# Designing a minibinder for L-threonylcarbamoyladenylate synthase

The target was L-threonylcarbamoyladenylate synthase from Chloroflexota.

Target sequence: MVRILKAEAEGALAEAVAVLKGGGLLAYPSDTVYGLGAAASDGQAIERLFVVKGRLSQKALSLLLADAEDMALLCAEVPSAAKLLAERFWPGGLTLVLRRSPAFHSEALGGGDSVAVRVPDHASLRELIRALGEPITGTSANRSGRPSCRTAQEVERELGEAVDVIIDGGPSRGGQESTVVDITDDTPRILREGAVSRTDIESVVGVVSAA

Starting binder: SRMLRRLERVVRRNEDVLDAMRRRFRRLLREAGSDDEDDRERVEEIVDRGVRDFLRFLMRDESLSDEELQRYFDDLLERLEEALEDFLRRVRRR

Folding the sequences together gives this model.
Amino acid sequence: MVRILKAEAEGALAEAVAVLKGGGLLAYPSDTVYGLGAAASDGQAIERLFVVKGRLSQKALSLLLADAEDMALLCAEVPSAAKLLAERFWPGGLTLVLRRSPAFHSEALGGGDSVAVRVPDHASLRELIRALGEPITGTSANRSGRPSCRTAQEVERELGEAVDVIIDGGPSRGGQESTVVDITDDTPRILREGAVSRTDIESVVGVVSAA
Amino acid sequence: SRMLRRLERVVRRNEDVLDAMRRRFRRLLREAGSDDEDDRERVEEIVDRGVRDFLRFLMRDESLSDEELQRYFDDLLERLEEALEDFLRRVRRR
């Protein structure tokens, strides 16, 4: 039986951190949809996560950061466009795809040269990431191809015993997933339009291409 | 592991550089008018996180020379500088 933990319960933060450190999978509320998390350093947990989602391990996951300056720790170069977008939209529903640092390796990246990162607009989630001391995976808490979940009850129905703990923080604020912008090349590309519109992206960095 | 011990030696050999970086950015926070202990703790957290990531995430290729490991550490120092500058910029906008 999966455990559902009320977000405001005493000790909830510490328990969520312990689950992640122990190699568990945690479903959590966010500013967009409910997410499914493994610690970025835990290759076995990440492999379990790919199995749970029915997702190919070569298809990279995003990583959630507690603070925008942590982006520099994972990335080889952080271009001006990425810093401007982060200043404007983080915390928020924007995922940036950047070239990874050659020293940064995580099974979440699917063996590629890029890393997808976001600082969520959800204070408790940022606090969890900060207390854990490393990024967590930022993928939706549903099987691949299925609708995203906005409540802990929807996550329980969708994933059930496949996750170790579900944090119940009530309904998630937004129904849309993050906008994804690729900044690995000179011209930014919108890979998925979501919570942040193309117009808003263009207001910061000028004309962008579509995927 | 043997690679983890080698990485830990690289960190130890460069402790003075890390300490100088901590002191410099704590001074820059004071010059920017911050008297908030949380800001000073954030500087420590960024540096400690970077070192922990170096130890935790680096691909462990036993064929890497000590010179190559030092080069990776030098890259870490550049990334730490960038992260700390980003943080300082946010403090200055307050």

All structures and binding outcomes here were computed by a structure prediction model rather than measured.

## Trial 1: R42E, F57M and M59R

On the binder's helix 2, R42 formed salt bridges with target D67, E69 and D70, while F57 lay against target A40, S41 and F104. Binder M59, in the following loop, grazed target A103 and H105.

Computed binding went down sharply, leaving the starting design as the parent. The variant could not be placed reliably. Glutamate at 42 may have been repelled by the acidic patch, but no single substitution could be blamed.

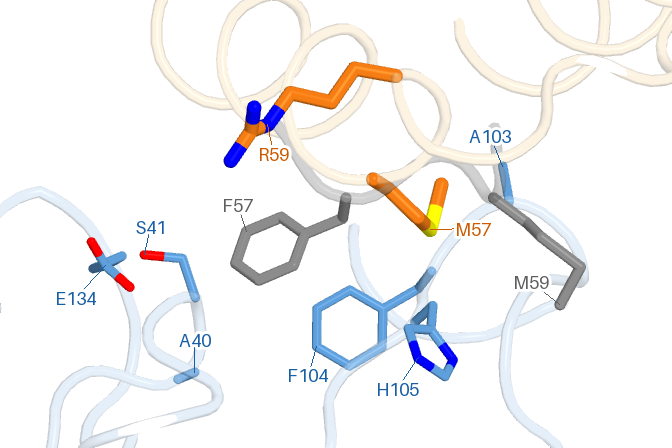
F57M and M59R overlaid on the parent's pose near target A40, S41, F104 and H105, with old side chains gray, new ones orange and target residues blue. Throughout, dashed lines are the polar contacts of just the one model drawn; some don't hold up in repeat predictions, and the text doesn't count them.

## Trial 2: R49E

Binder R49, on helix 2, paired with target D70 and leaned on L73. Reversing its charge was predicted to be very harmful. No dependable pose emerged, probably because attraction to target D70 had become repulsion.

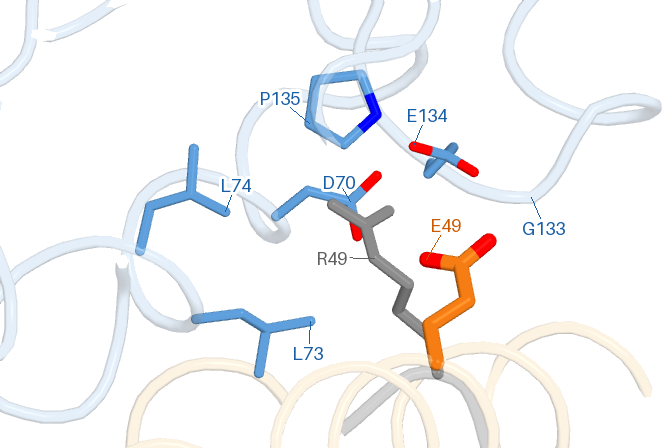
R49E overlaid on the parent's pose, beside target D70 and L73.

## Trial 3: I46S, F57H and F87V

Binder I46 on helix 2 and F87 on helix 3 both touched target E69, while binder F57 covered target A40, S41 and F104.

Together, these substitutions ranked far worse and gave no trustworthy complex. Each reduced hydrophobic bulk, which may have loosened the interface or the binder's own helical packing.

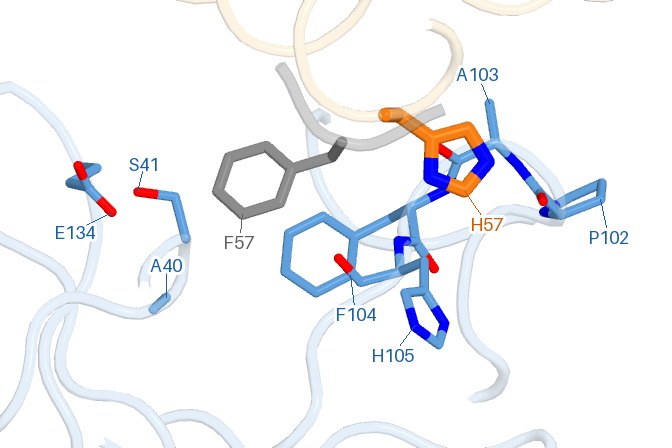
F57H overlaid on the parent's pose, near target A40, S41 and F104.

## Trial 4: G50I, F57W and L58W

Binder G50, on helix 2, barely reached target L73. Binder F57 sat against target F104, and loop residue L58 held target A103 through packing and a backbone hydrogen bond.

This variant was expected to be a much weaker binder, and its placement was uncertain. Every substitution added bulk, so crowding was plausible, though their effects could not be separated.

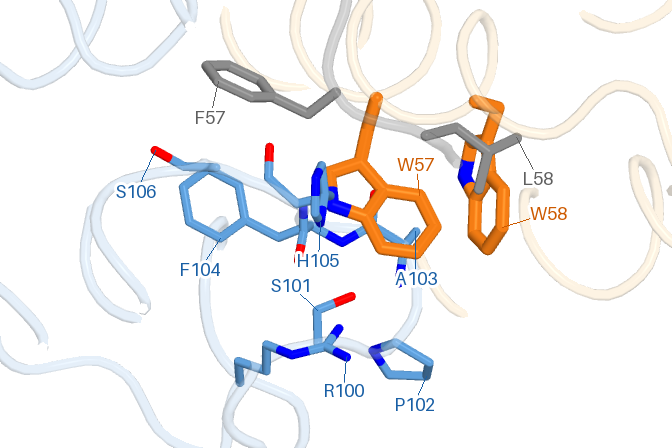
F57W and L58W overlaid on the parent's pose, along target R100 to S106.

## Trial 5: R56M

Near the end of helix 2, binder R56 touched target S41 and formed a salt bridge with E134. With methionine there, the design was predicted to bind far more weakly and had no convincing pose. Methionine is long but uncharged, which suggested that the salt bridge mattered.

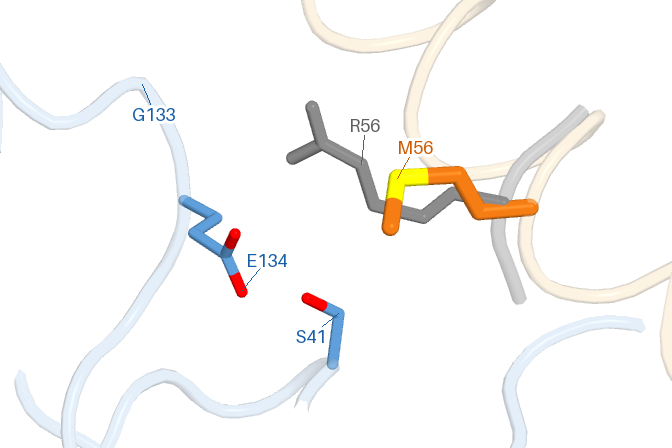
R56M overlaid on the parent's pose, near target S41 and E134.

## Trial 6: R52N

Binder R52, also on helix 2, hydrogen-bonded to the backbone of target G133. Asparagine ranked far worse, so the starting design remained the parent. There was no reliable complex to inspect, but the shorter side chain may have been unable to reach that target loop.

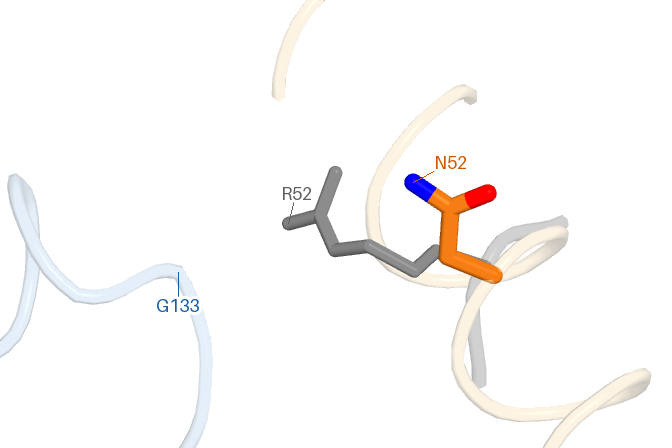
R52N overlaid on the parent's pose, beside target G133.

## Trial 7: D53Y

Binder D53, on helix 2, only brushed target L73 and L74. With tyrosine in its place, computed binding went up greatly, and the variant became the parent.

Y53 nestled against target L73, L74, E134 and P135 and hydrogen-bonded to D70. The ring probably filled a partly hydrophobic hollow that had poorly suited a short, negative side chain. Other contacts shifted too: binder L80 reached target L73, while binder R42 lost its salt bridge to target D70.

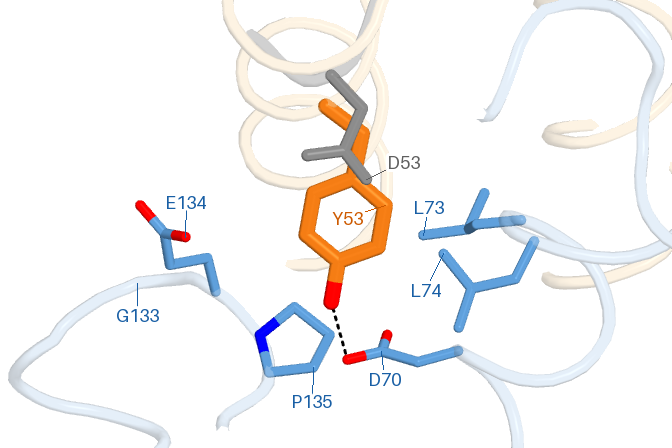
D53Y among target D70, L73, L74, E134 and P135.

## Trial 8: E82Q

On helix 3, binder E82 touched target A72 and paired with K83. Removing its charge was predicted to be harmless but brought no gain, so the parent stayed. Q82 lost the salt bridge and still touched target A72. Binder D86, also positioned to pair with target K83, may have made that bridge dispensable.

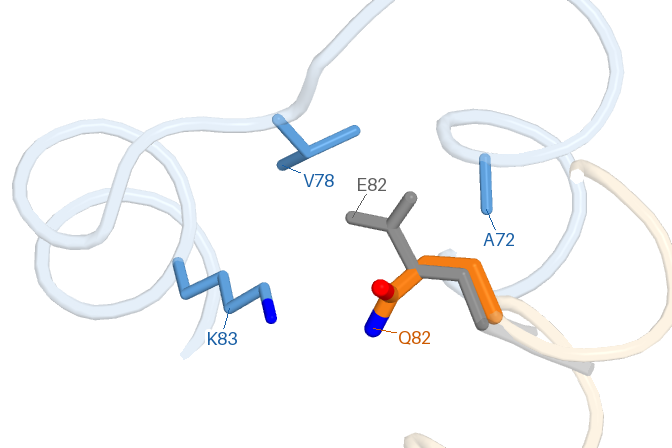
E82Q near target A72, V78 and K83.

## Trial 9: R42L

Binder R42 now paired with target D67 and E69 but also sat near the target's positive R130. Leucine left computed binding about level and was not kept. L42 made only glancing contact with target D67, so relief from repulsion may have offset the lost salt bridges.

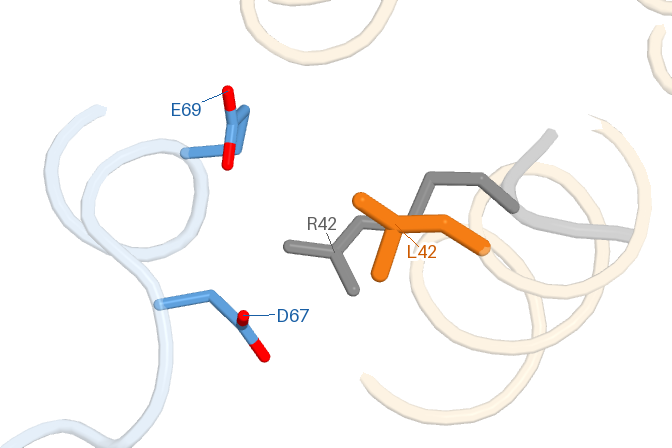
R42L beside target D67 and E69.

## Trial 10: R93K

Binder R93, at the end of helix 3, formed a salt bridge with target E87. The lysine variant ranked about the same, and the parent was retained. K93 made the same bridge, suggesting that either positive side chain could serve.

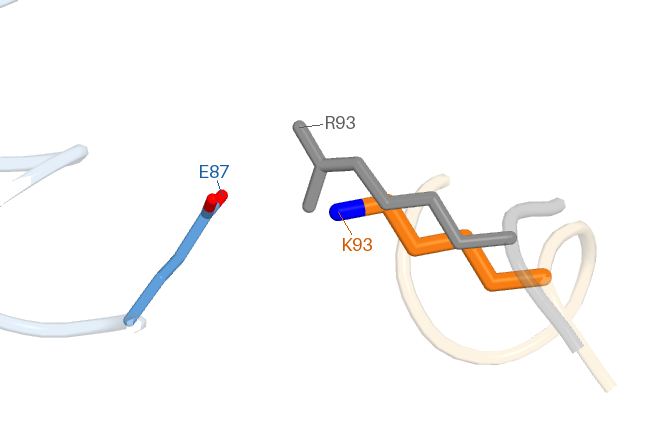
R93K next to target E87.

## Trial 11: G50S

Binder G50 lay just within reach of target L73. Serine was predicted to be neutral and was not carried forward. S50 settled against that leucine while binder L80 lost touch with it, possibly an even trade.

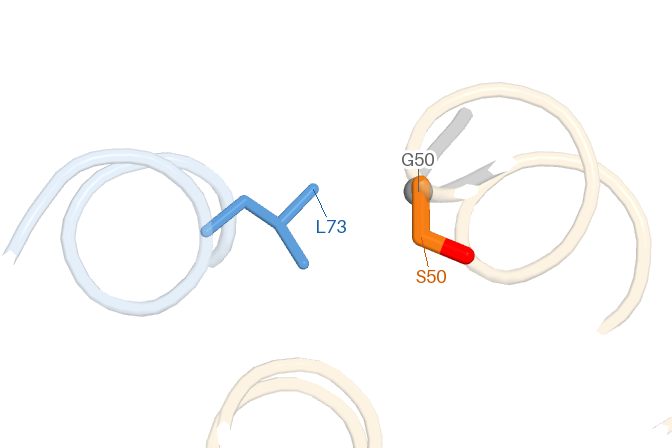
G50S beside target L73.

## Trial 12: R52Y

Binder R52 rested on target G133 and hydrogen-bonded to its backbone. With tyrosine, the design was expected to bind about as well as the parent, which stayed in place.

Y52 instead touched and hydrogen-bonded to target E134, while binder R56 exchanged its salt bridge there for a hydrogen bond to target S41. Unlike asparagine, tyrosine may have been long enough to reach the loop, although the two were tried in different parents.

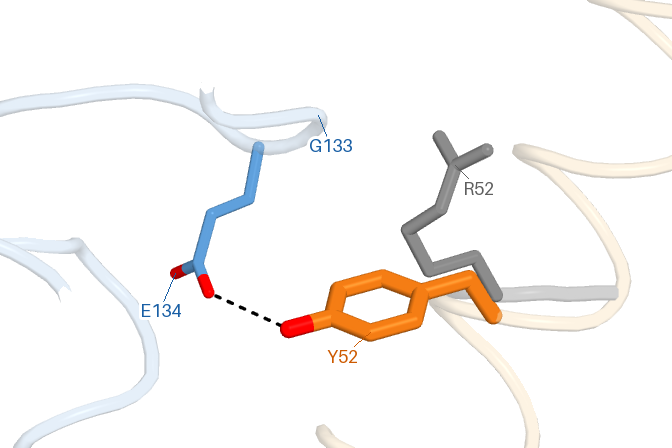
R52Y near target G133 and E134.

## Trial 13: M59P

In the binder's loop, M59 skimmed target A103 and H105. Proline was predicted to be helpful, and this variant became the parent.

P59 sat more closely against both target residues. Because proline restricts the backbone, it may also have steadied the loop in a shape that suited the target.

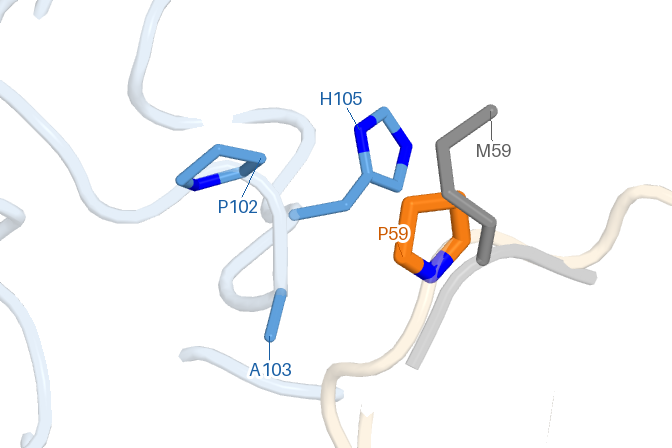
M59P beside target P102, A103 and H105.

## Trial 14: E8R

Binder E8, on helix 1, had no lasting contact with the target. Computed binding hardly moved when its charge was reversed, and the substitution was dropped. R8 likewise stayed clear of the target, which likely explained the indifference.

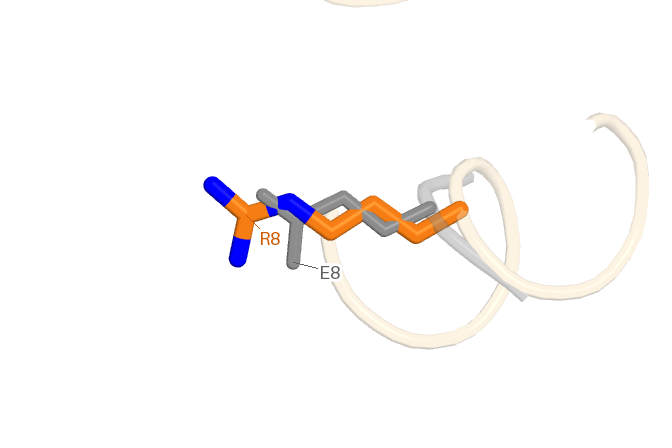
E8R, with no target residue close enough to be drawn.

## Trial 15: Y53F, L58V and D75E

Binder Y53 hydrogen-bonded to target D70 and lay against L73, L74 and P135. Binder L58 touched target A103, while D75, on the binder's helix 3, scarcely reached target S101 and A103.

The combination was predicted to bind more tightly and became the parent. F53 gave up the hydrogen bond but kept its packing, adding target D70 and E134. V58 made a backbone hydrogen bond with target A103, although binder P59 lost contact with that residue. E75 hydrogen-bonded to target S101 and touched P102 and A103.

Glutamate's extra reach and a snug phenyl ring could both have helped, but none of these substitutions was tried alone.

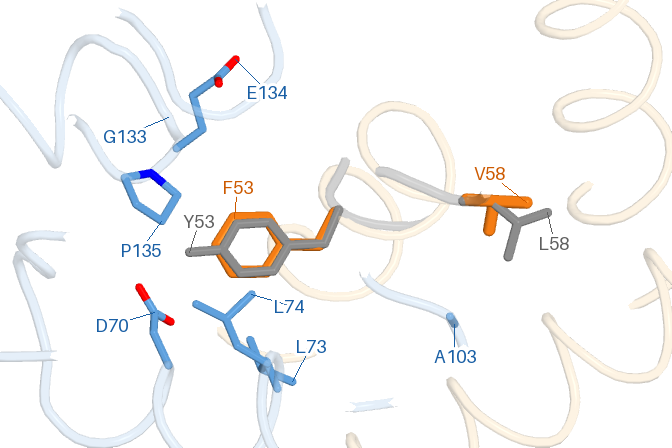
Y53F and L58V with target D70, L73, L74, A103, E134 and P135.

## Trial 16: R90Y

On helix 3, binder R90 lay against target E69 and formed a salt bridge with it. Tyrosine ranked about level with the parent and was not adopted. Y90 made no consistent target contact, so this bridge appeared dispensable, perhaps because binder R42 also paired with target E69.

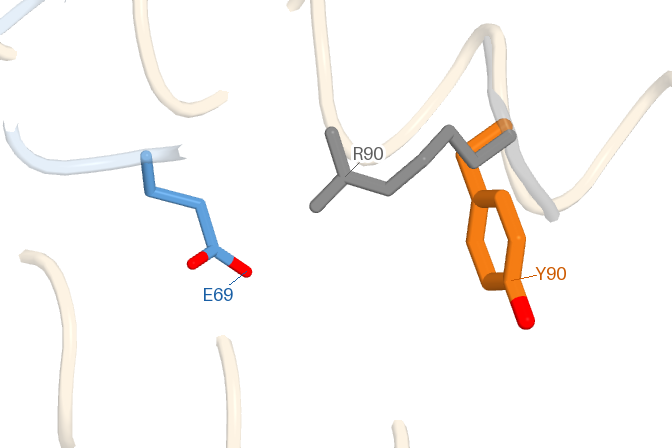
R90Y near target E69.

## The final design

The best design carried D53F (by way of tyrosine), L58V, M59P and D75E. It was predicted to bind far more tightly than the starting binder, with a confidently modelled interface.

Final binder: SRMLRRLERVVRRNEDVLDAMRRRFRRLLREAGSDDEDDRERVEEIVDRGVRFFLRFVPRDESLSDEELQRYFDELLERLEEALEDFLRRVRRR

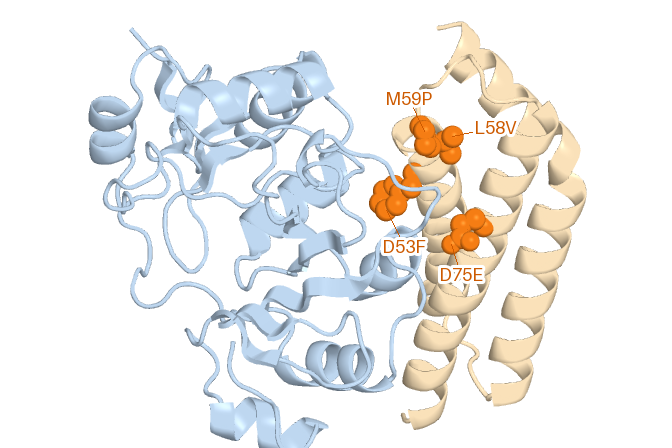
The whole final complex, with the target pale blue, the binder pale orange and side chains that differ from the start as orange spheres.

## What this target wants from a binder

Above all, the predictions favored an aromatic ring at binder position 53, against target L73, L74 and P135, with no apparent need for a hydroxyl. Along the target's S101 to H105 loop, they favored proline at binder position 59. The best design also met that loop with Y72, E75 and backbone hydrogen bonds from F57 and V58, though their separate contributions were not established.

Around this core, the predictions favored positive side chains at binder positions 49 and 56, facing target D70 and E134, and a long hydrogen-bonding side chain at binder position 52. The salt bridges from binder positions 42, 82 and 90 could each be given up individually, and lysine served at 93.

The substitutions to avoid, at least in the starting binder, were an acid at 49, a short side chain at 52 and loss of charge at 56. Keeping binder F57 also looked prudent: every variant that replaced it ranked far worse, although each carried other substitutions too.